Reading a nanobody interface on dihydroneopterin aldolase

The target is bacterial 7,8-dihydroneopterin aldolase, an enzyme of folate biosynthesis. The site lies mainly on helices, with a neighbouring loop and the end of the chain alongside, and it offers both charged and nonpolar surface.

Target sequence: MDIIRISGIKSFGHHGALPEEKRLGQRFTVSVDLEIDTRPAAAADNLKLTVNYADVIREVEGQLTGKPVYLIETLAQQIAARILGTFMVVKAVTVEVNKPFAPVAAEFDSISVKIRRERV

Starting nanobody (VHH) sequence: QVQLQESGGGLVQAGGSLRLSCTTSGFTISDYLLSWFRQAPGEEREFVGRIYGSGGDTRYADSVKGRFTISRDNAKNTFYLQMNSLKTEDTAVYYCAAASQETFRWYWGQGTQVTVSS

Co-folded model of the target and the binder:
Amino acid sequence: MDIIRISGIKSFGHHGALPEEKRLGQRFTVSVDLEIDTRPAAAADNLKLTVNYADVIREVEGQLTGKPVYLIETLAQQIAARILGTFMVVKAVTVEVNKPFAPVAAEFDSISVKIRRERV
Amino acid sequence: QVQLQESGGGLVQAGGSLRLSCTTSGFTISDYLLSWFRQAPGEEREFVGRIYGSGGDTRYADSVKGRFTISRDNAKNTFYLQMNSLKTEDTAVYYCAAASQETFRWYWGQGTQVTVSS
């Protein structure tokens, strides 16, 4: 299956289990891989047979700025559900949620979760 | 059994309004992503709009934004598409759909014809 990748979608959200995460928020970074059969759209040169990446970005940003959840696993699941439930041509999605600056006294580059979901 | 049934389609003059209903059974719409799609003759089915069954978070195709409104009534297991300022380009078979956010399974209605005359 062909892949359309949108990397590095950034937005502030208040997700997290810690009180300071919920109050202060942090910048989340989300990347998505959209599994689509691109051959029909390419053969017909027809935008309606593929996905509008601006719309996908808007959906991801909507989830990031929306109702807070405790776990980035939950956030990733919700993003996957939102994409698969909105964009019919997408057969499967891989979602990676990254929180590069968690408010903890530890040194690390980032914490991320990566999940793949497909339409049943 | 999960079932979706559209109603409210018909013939309308350009500039007019129609309200479509999607009556559902076999699931609780608050747990689903609720969508409307349409298909004109010879074209692929296209997205019209979406609302979360839990409430809020609507999205519309650019071609209908500002003219169409999706709403839901969870007590009646029904969701709606209010179509205002209709154009001949809106002529299509309209389908309601519900997607399980848990299993990602899609359920479709049978479609209702909307014809907008000039």

All structures and binding effects here are computed predictions, not experimental findings. Residues are numbered sequentially along each chain, not by an antibody scheme. Every substitution is in the binder, and each variant is compared with the baseline, meaning the best design so far.

1. In CDR2, binder R50 forms a salt bridge with target E59, hydrogen-bonds to target T86 and lies near the like charge of target R82, which pairs with binder D57. How do R50Y and D57N together alter recognition of the target? Predicted recognition worsens sharply, and the variant has no reliable bound position. Removing both charges probably costs both salt bridges, though this variant cannot apportion the damage.

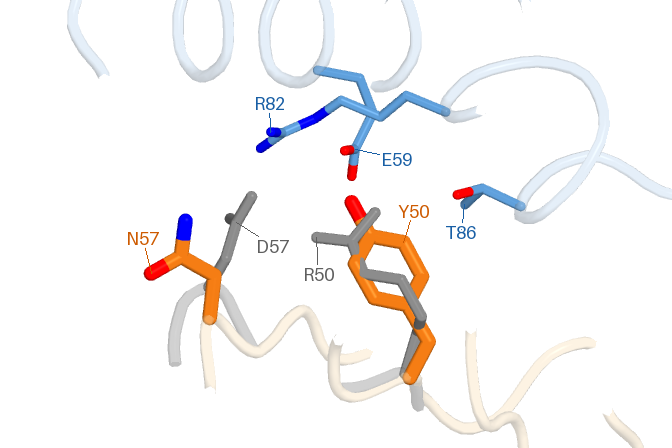
R50Y and D57N laid onto the baseline pose near target E59, R82 and T86, with old side chains gray, new ones orange and target residues blue. Each close-up shows one of several predicted models, with close polar atoms joined by dashes; the text goes by what most predictions agree on, which may be fewer bonds.

2. Binder Y52, also in CDR2, only grazes target Q63 and R82. What change in predicted affinity results from Y52F? Predicted affinity rises, and Y52F enters the baseline. The new phenylalanine rests against target R82. Without its hydroxyl, the ring may settle more easily along the arginine side chain, with no polar group of its own to satisfy.

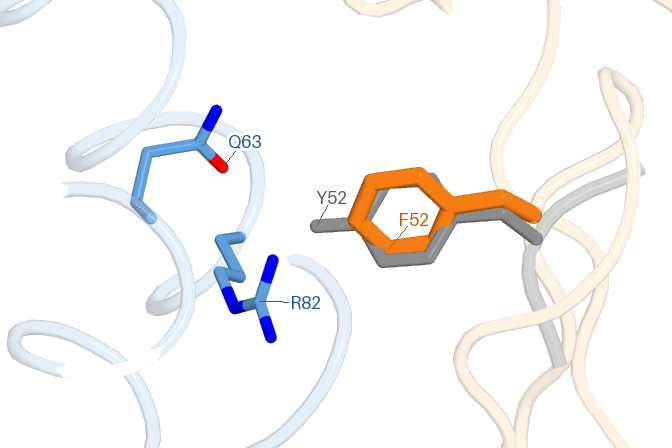
Y52F beside target Q63 and R82.

3. In CDR3, binder F104 nestles among target Q77, A80, A81, L84 and R117, and shares a backbone hydrogen bond with target V120. Is binding lost with F104R? Yes, predicted binding declines steeply. No dependable complex emerges, plausibly because arginine brings a charge into a largely nonpolar pocket bordered by the positive target R117.

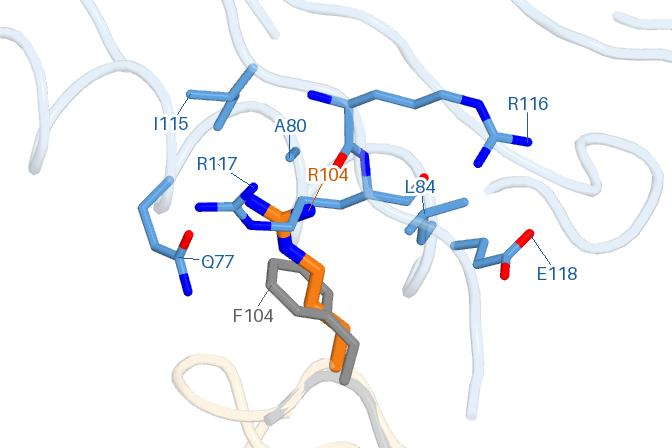
F104R laid onto the baseline pose, with target residues including Q77, A80, L84 and R117.

4. Binder S35 in CDR1 hydrogen-bonds to the backbone of target G85. Does S35L strengthen or weaken the complex? It greatly weakens the modelled complex, leaving the binder's placement uncertain. A leucine side chain cannot make that bond, and its bulk probably crowds a spot where the target helix comes close.

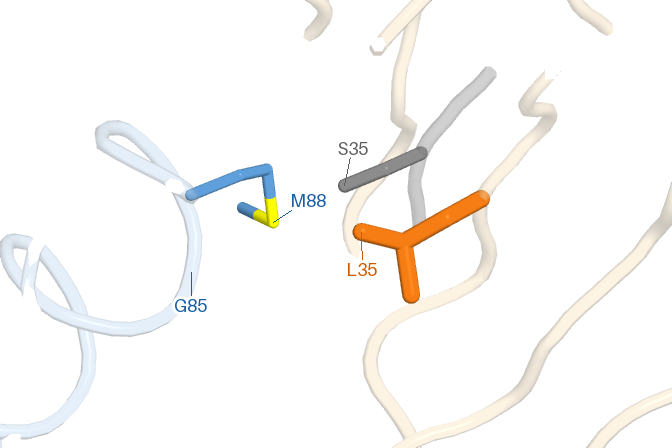
S35L near target G85 and M88.

5. Binder R50 in CDR2 reaches target E59 and T86 while sitting close to target R82. How does R50L alone alter recognition? Predicted recognition becomes much worse, with no convincing binding mode. Leucine can supply neither the salt bridge nor the hydrogen bond, which suggests that arginine's polar contacts outweigh any repulsion from target R82.

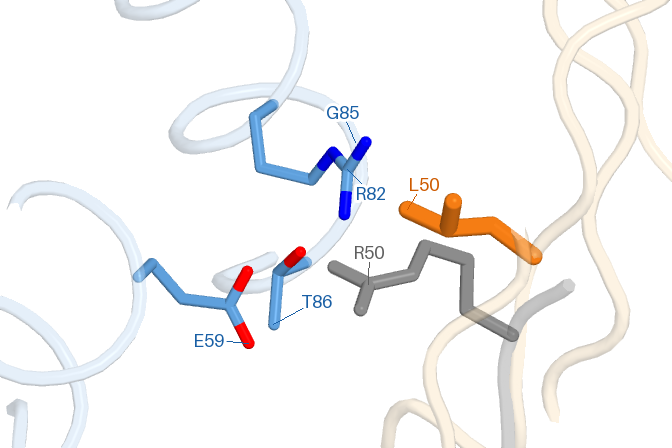
R50L with target E59, R82, G85 and T86.

6. Binder L33 in CDR1 lies against target G85. What happens to predicted affinity with L33F? It holds about steady, and the baseline keeps leucine. The ring reaches target A81 and R82 as well as G85, but among other shifts, binder R50 loses its hydrogen bond to target T86 and binder R59 its salt bridge to target D55. The gains and losses may cancel.

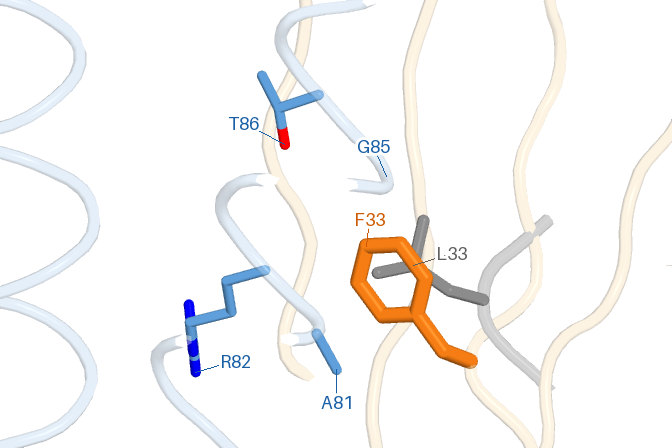
L33F with target A81, R82, G85 and T86.

7. Binder D57 in CDR2 forms a salt bridge with target R82, although it also sits near the negative target E59. Is binding lost with D57S? Yes, predicted binding drops heavily, and the binder finds no trustworthy position on the target. Serine is small and polar but neutral, so the pairing with target R82 seems to matter more than relief from the nearby like charge.

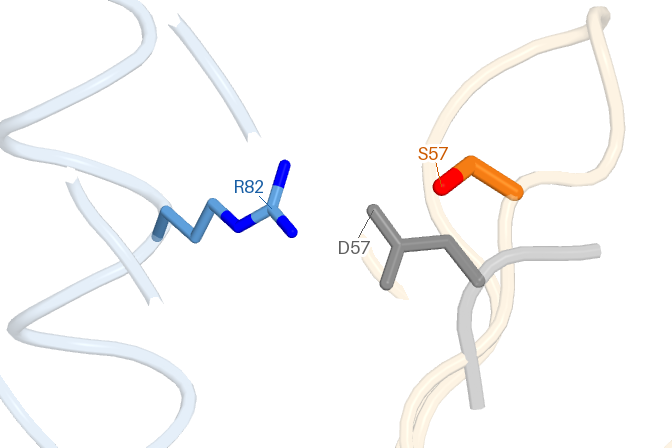
D57S beside target R82.

8. Binder A99 in CDR3 makes no lasting contact with the target. Does A99L strengthen or weaken the complex? It strengthens the predicted complex and joins the baseline. Leucine reaches target A81 and L84, probably filling a gap over nonpolar helix surface that alanine is too short to cover.

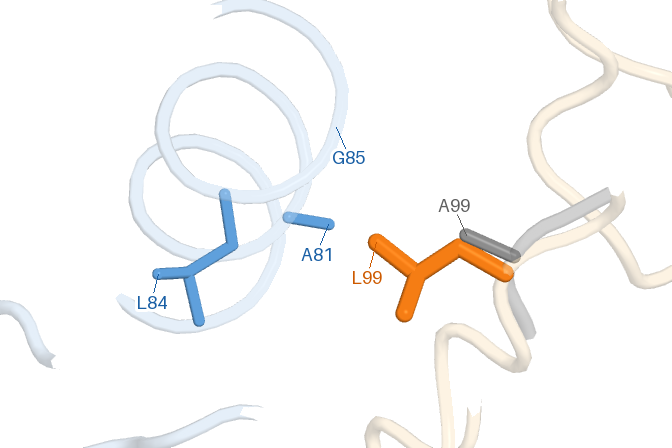
A99L with target A81, L84 and G85.

9. The ring of binder F104 in CDR3 occupies the pocket formed by target Q77, A80, A81, L84 and R117. How does F104Q alter recognition? Predicted recognition deteriorates severely, and no reliable bound arrangement remains. Glutamine is neutral yet fares as poorly as arginine, so the loss of a large nonpolar surface is a likelier common cause than charge alone.

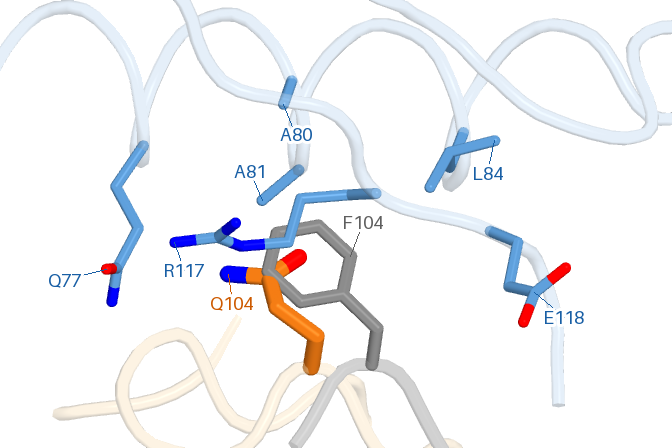
F104Q among target Q77, A80, A81, L84, R117 and E118.

10. Binder R105 in CDR3 leans on target V120, the last residue of the chain. What change in predicted affinity follows R105V? Predicted affinity falls. Valine still touches target V120, so the contacts do not explain the decline.

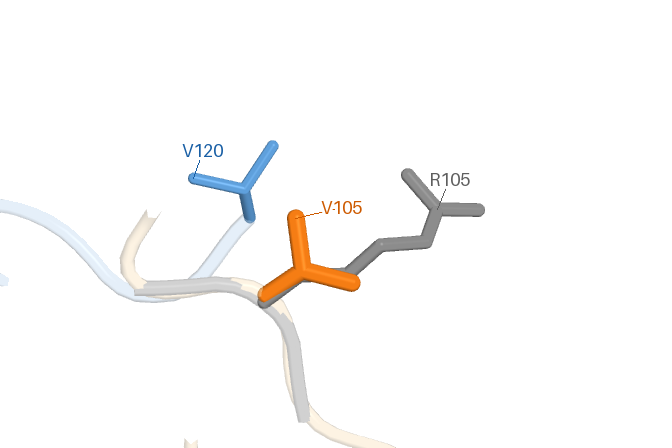
R105V beside target V120.

11. Binder Q101 in CDR3 hydrogen-bonds through its backbone to target Q77. Is binding lost with Q101I? No, predicted binding gains greatly, and Q101I is carried forward. Isoleucine keeps that bond and presses against target A81. Binder E102 gains a bond from its backbone to target Q77, binder W106 pairs backbones with target V120, and binder R59 touches target R58, while binder R50 lets go of target T86. A branched nonpolar side chain may seat the whole CDR3 loop more snugly.

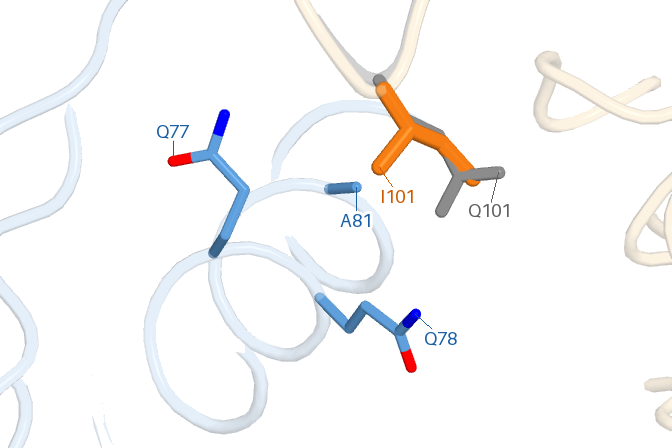
Q101I with target Q77, Q78 and A81.

12. In this baseline, binder F104 still fills the pocket between target Q77, A80, A81, L84 and R117. Does F104Y strengthen or weaken the complex? It weakens the modelled complex by a wide margin. Tyrosine retains the pocket contacts and adds a hydrogen bond to the backbone of target Q77, but the backbone bonds from binder E102 to target Q77 and from binder W106 to target V120 disappear. Making room for the hydroxyl probably displaces the loop, costing more than the new bond returns.

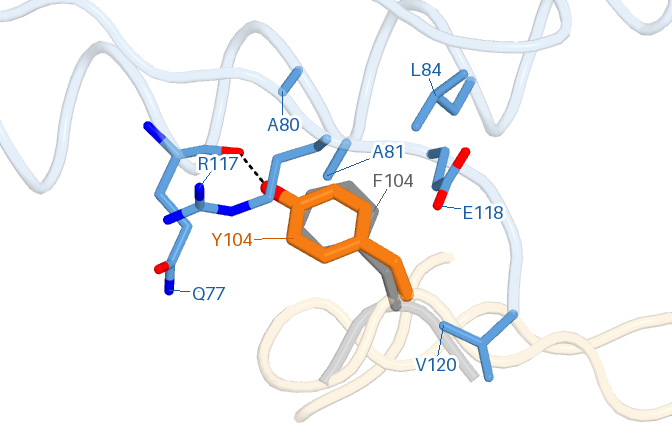
F104Y with target residues including Q77, A81, L84, R117 and V120.

13. Besides filling that pocket, binder F104 ties the CDR3 backbone to that of target V120. How does F104P alter recognition? Predicted recognition is far poorer. Proline keeps contact with target L84, R117 and V120 but no longer covers target Q77, A80 or A81, and binder I101, E102 and W106 lose their backbone bonds to the target. Its small, rigid ring likely underfills the pocket and distorts the loop.

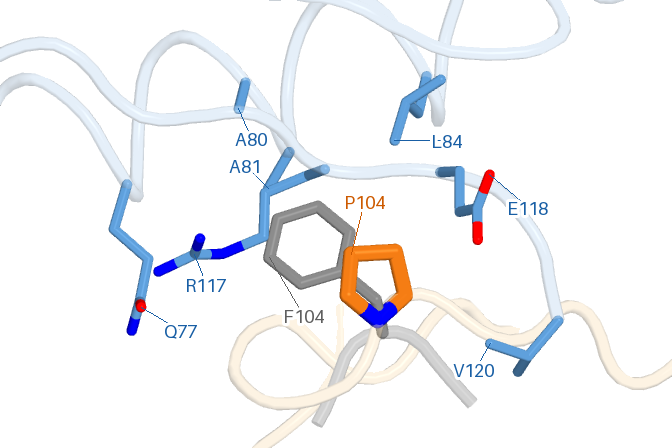
F104P with target residues including Q77, A80, A81, L84 and R117.

14. In CDR2, binder D57 pairs with target R82, while binder R59 pairs with target E59 and lies against the similarly charged target R58. What do D57Y and R59N together do to predicted affinity? It falls sharply. Tyrosine rests on target R82, asparagine hydrogen-bonds to target E59, and binder I101 loses touch with target A81. These neutral contacts appear to be poor replacements for the salt bridges, but neither substitution can be blamed alone.

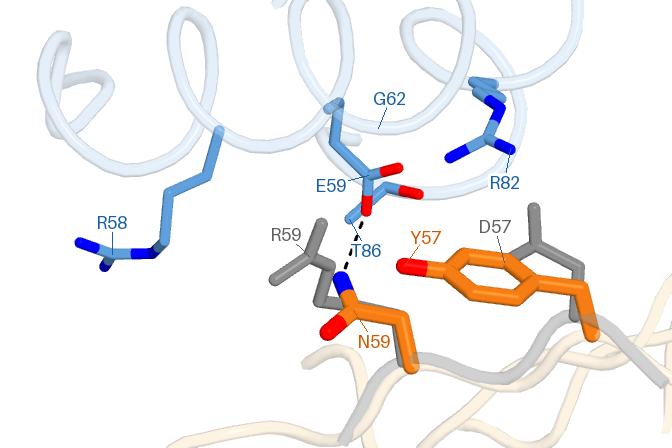
D57Y and R59N with target R58, E59, G62, R82 and T86.

15. Binder R59 in CDR2 has its salt bridge to target E59 and its contact with target R58. Is binding lost with R59L? No, predicted binding is roughly preserved, and the baseline keeps arginine. Leucine only brushes target E59 and T86. The salt bridge may be worth little overall, given the repulsion from target R58 and the partner that target E59 already has in binder R50. This points toward D57Y as the costlier part of the previous variant, without proving it.

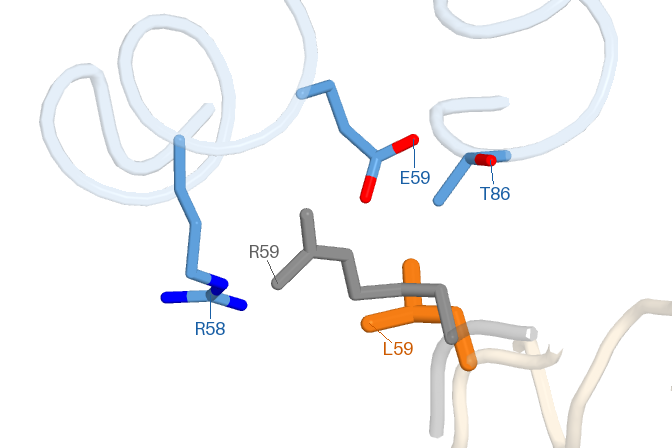
R59L near target R58, E59 and T86.

16. Binder L33 in CDR1 still contacts target G85. Does L33Y strengthen or weaken the complex? It is predicted to do neither appreciably, and it is not kept. Tyrosine moves onto target A81 and R82, and binder R50 regains its bond to target T86. However, binder F52, R59 and W106 lose contact with target R82, R58 and G85, respectively. As with phenylalanine, a ring here seems to trade some contacts for others.

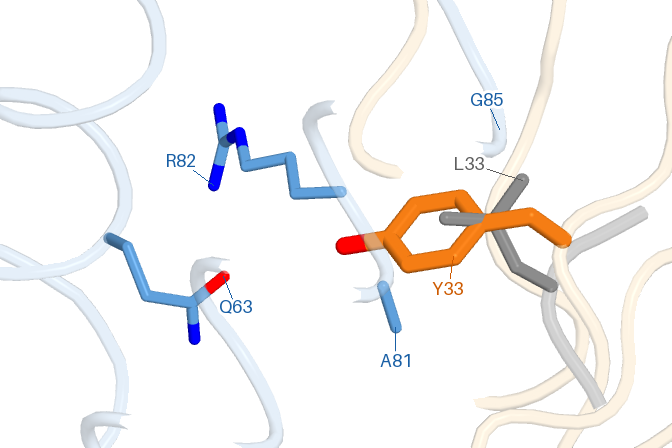
L33Y with target Q63, A81, R82 and G85.

17. Binder F104 in CDR3 spans target Q77, A80, A81, L84 and R117. How does L in its place, F104L, alter recognition? Predicted recognition worsens, though less than with the earlier substitutions here. Leucine keeps the backbone bond to target V120 but touches only target A81 and R117 in the pocket. Other changes include binder L99 leaving target L84 and binder S35 losing its bond to target G85. Nonpolar character apparently helps, but does not replace the ring's size and flat shape.

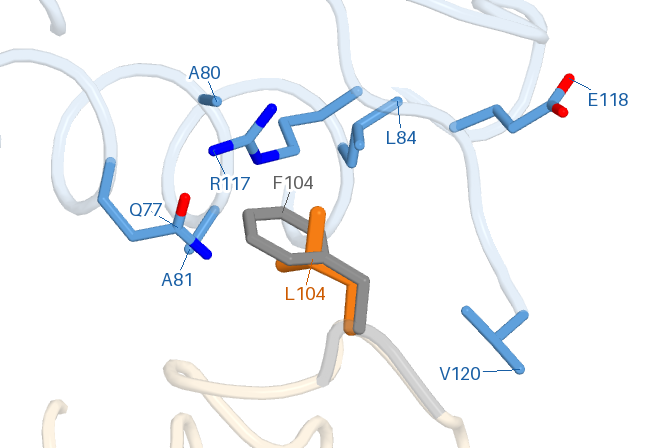
F104L with target residues including Q77, A80, A81, L84 and R117.

18. The branched side chain of binder L33 in CDR1 sits over target G85. What change in predicted affinity results from L33M? Predicted affinity falls. Methionine also touches target G85, but binder S35, R59 and L99 lose their contacts with target G85, R58 and L84, respectively. The more flexible chain may support the surrounding interface less well than leucine or a ring does.

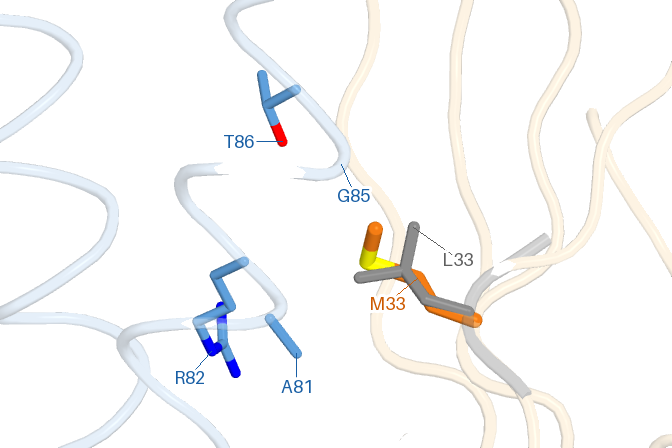
L33M with target A81, R82, G85 and T86.

19. In CDR3, binder L99 touches target A81 and L84, while binder W106 covers target G85, M88 and R119 and pairs backbones with target V120. Is binding lost with L99I and W106M together? No, predicted binding improves, and both enter the baseline. Isoleucine keeps target L84, and methionine keeps target M88, R119 and the bond to V120. Binder L33 now reaches target R82, while binder S35 loses its bond to target G85. The reshaped side chains may fit more comfortably, but the contacts offer no clear explanation, and neither substitution can take the credit alone.

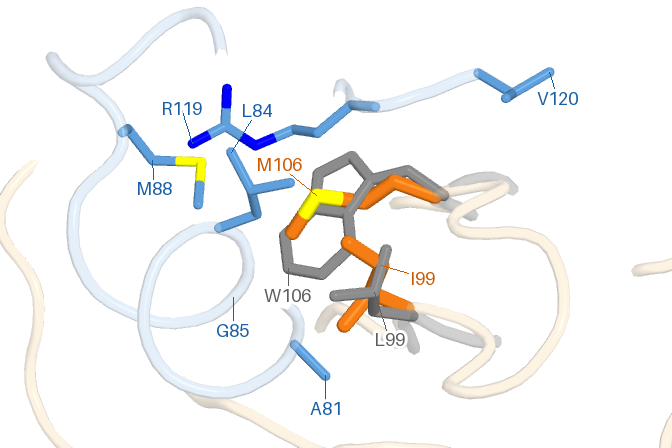
L99I and W106M with target A81, L84, G85, M88, R119 and V120.

Variant 19 is the best design overall and is predicted to bind far better than the start. It carries Y52F, A99I (by way of leucine), Q101I and W106M, and its interface is modelled with confidence.

Final sequence: QVQLQESGGGLVQAGGSLRLSCTTSGFTISDYLLSWFRQAPGEEREFVGRIFGSGGDTRYADSVKGRFTISRDNAKNTFYLQMNSLKTEDTAVYYCAAISIETFRMYWGQGTQVTVSS

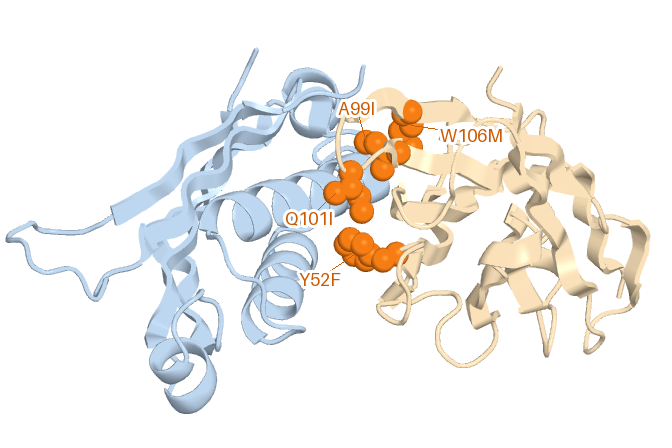
The whole final complex, with the target pale blue, the binder pale orange and the side chains that differ from the start as orange spheres.

The predictions favour a nonpolar CDR3 laid over the target helix from Q77 to G85. Phenylalanine at binder position 104 anchors it and outperforms every replacement tried. Around that anchor they favour isoleucine at 101, leucine or isoleucine at 99, and arginine over valine at 105, with methionine at 106 supported only alongside I99. Backbone hydrogen bonds to target Q77 and V120 appear to hold the loop in place.

In CDR2, the predictions favour complementary charges, with binder R50 facing target E59 and binder D57 facing target R82, plus phenylalanine at 52 against that same arginine. Binder position 59 tolerates leucine, and position 33 accepts leucine or an aromatic ring about equally. The changes to avoid in the binder are neutralising 50 or 57, putting a bulky residue such as leucine at 35, using methionine at 33, and making 104 smaller or more polar, even by a single hydroxyl.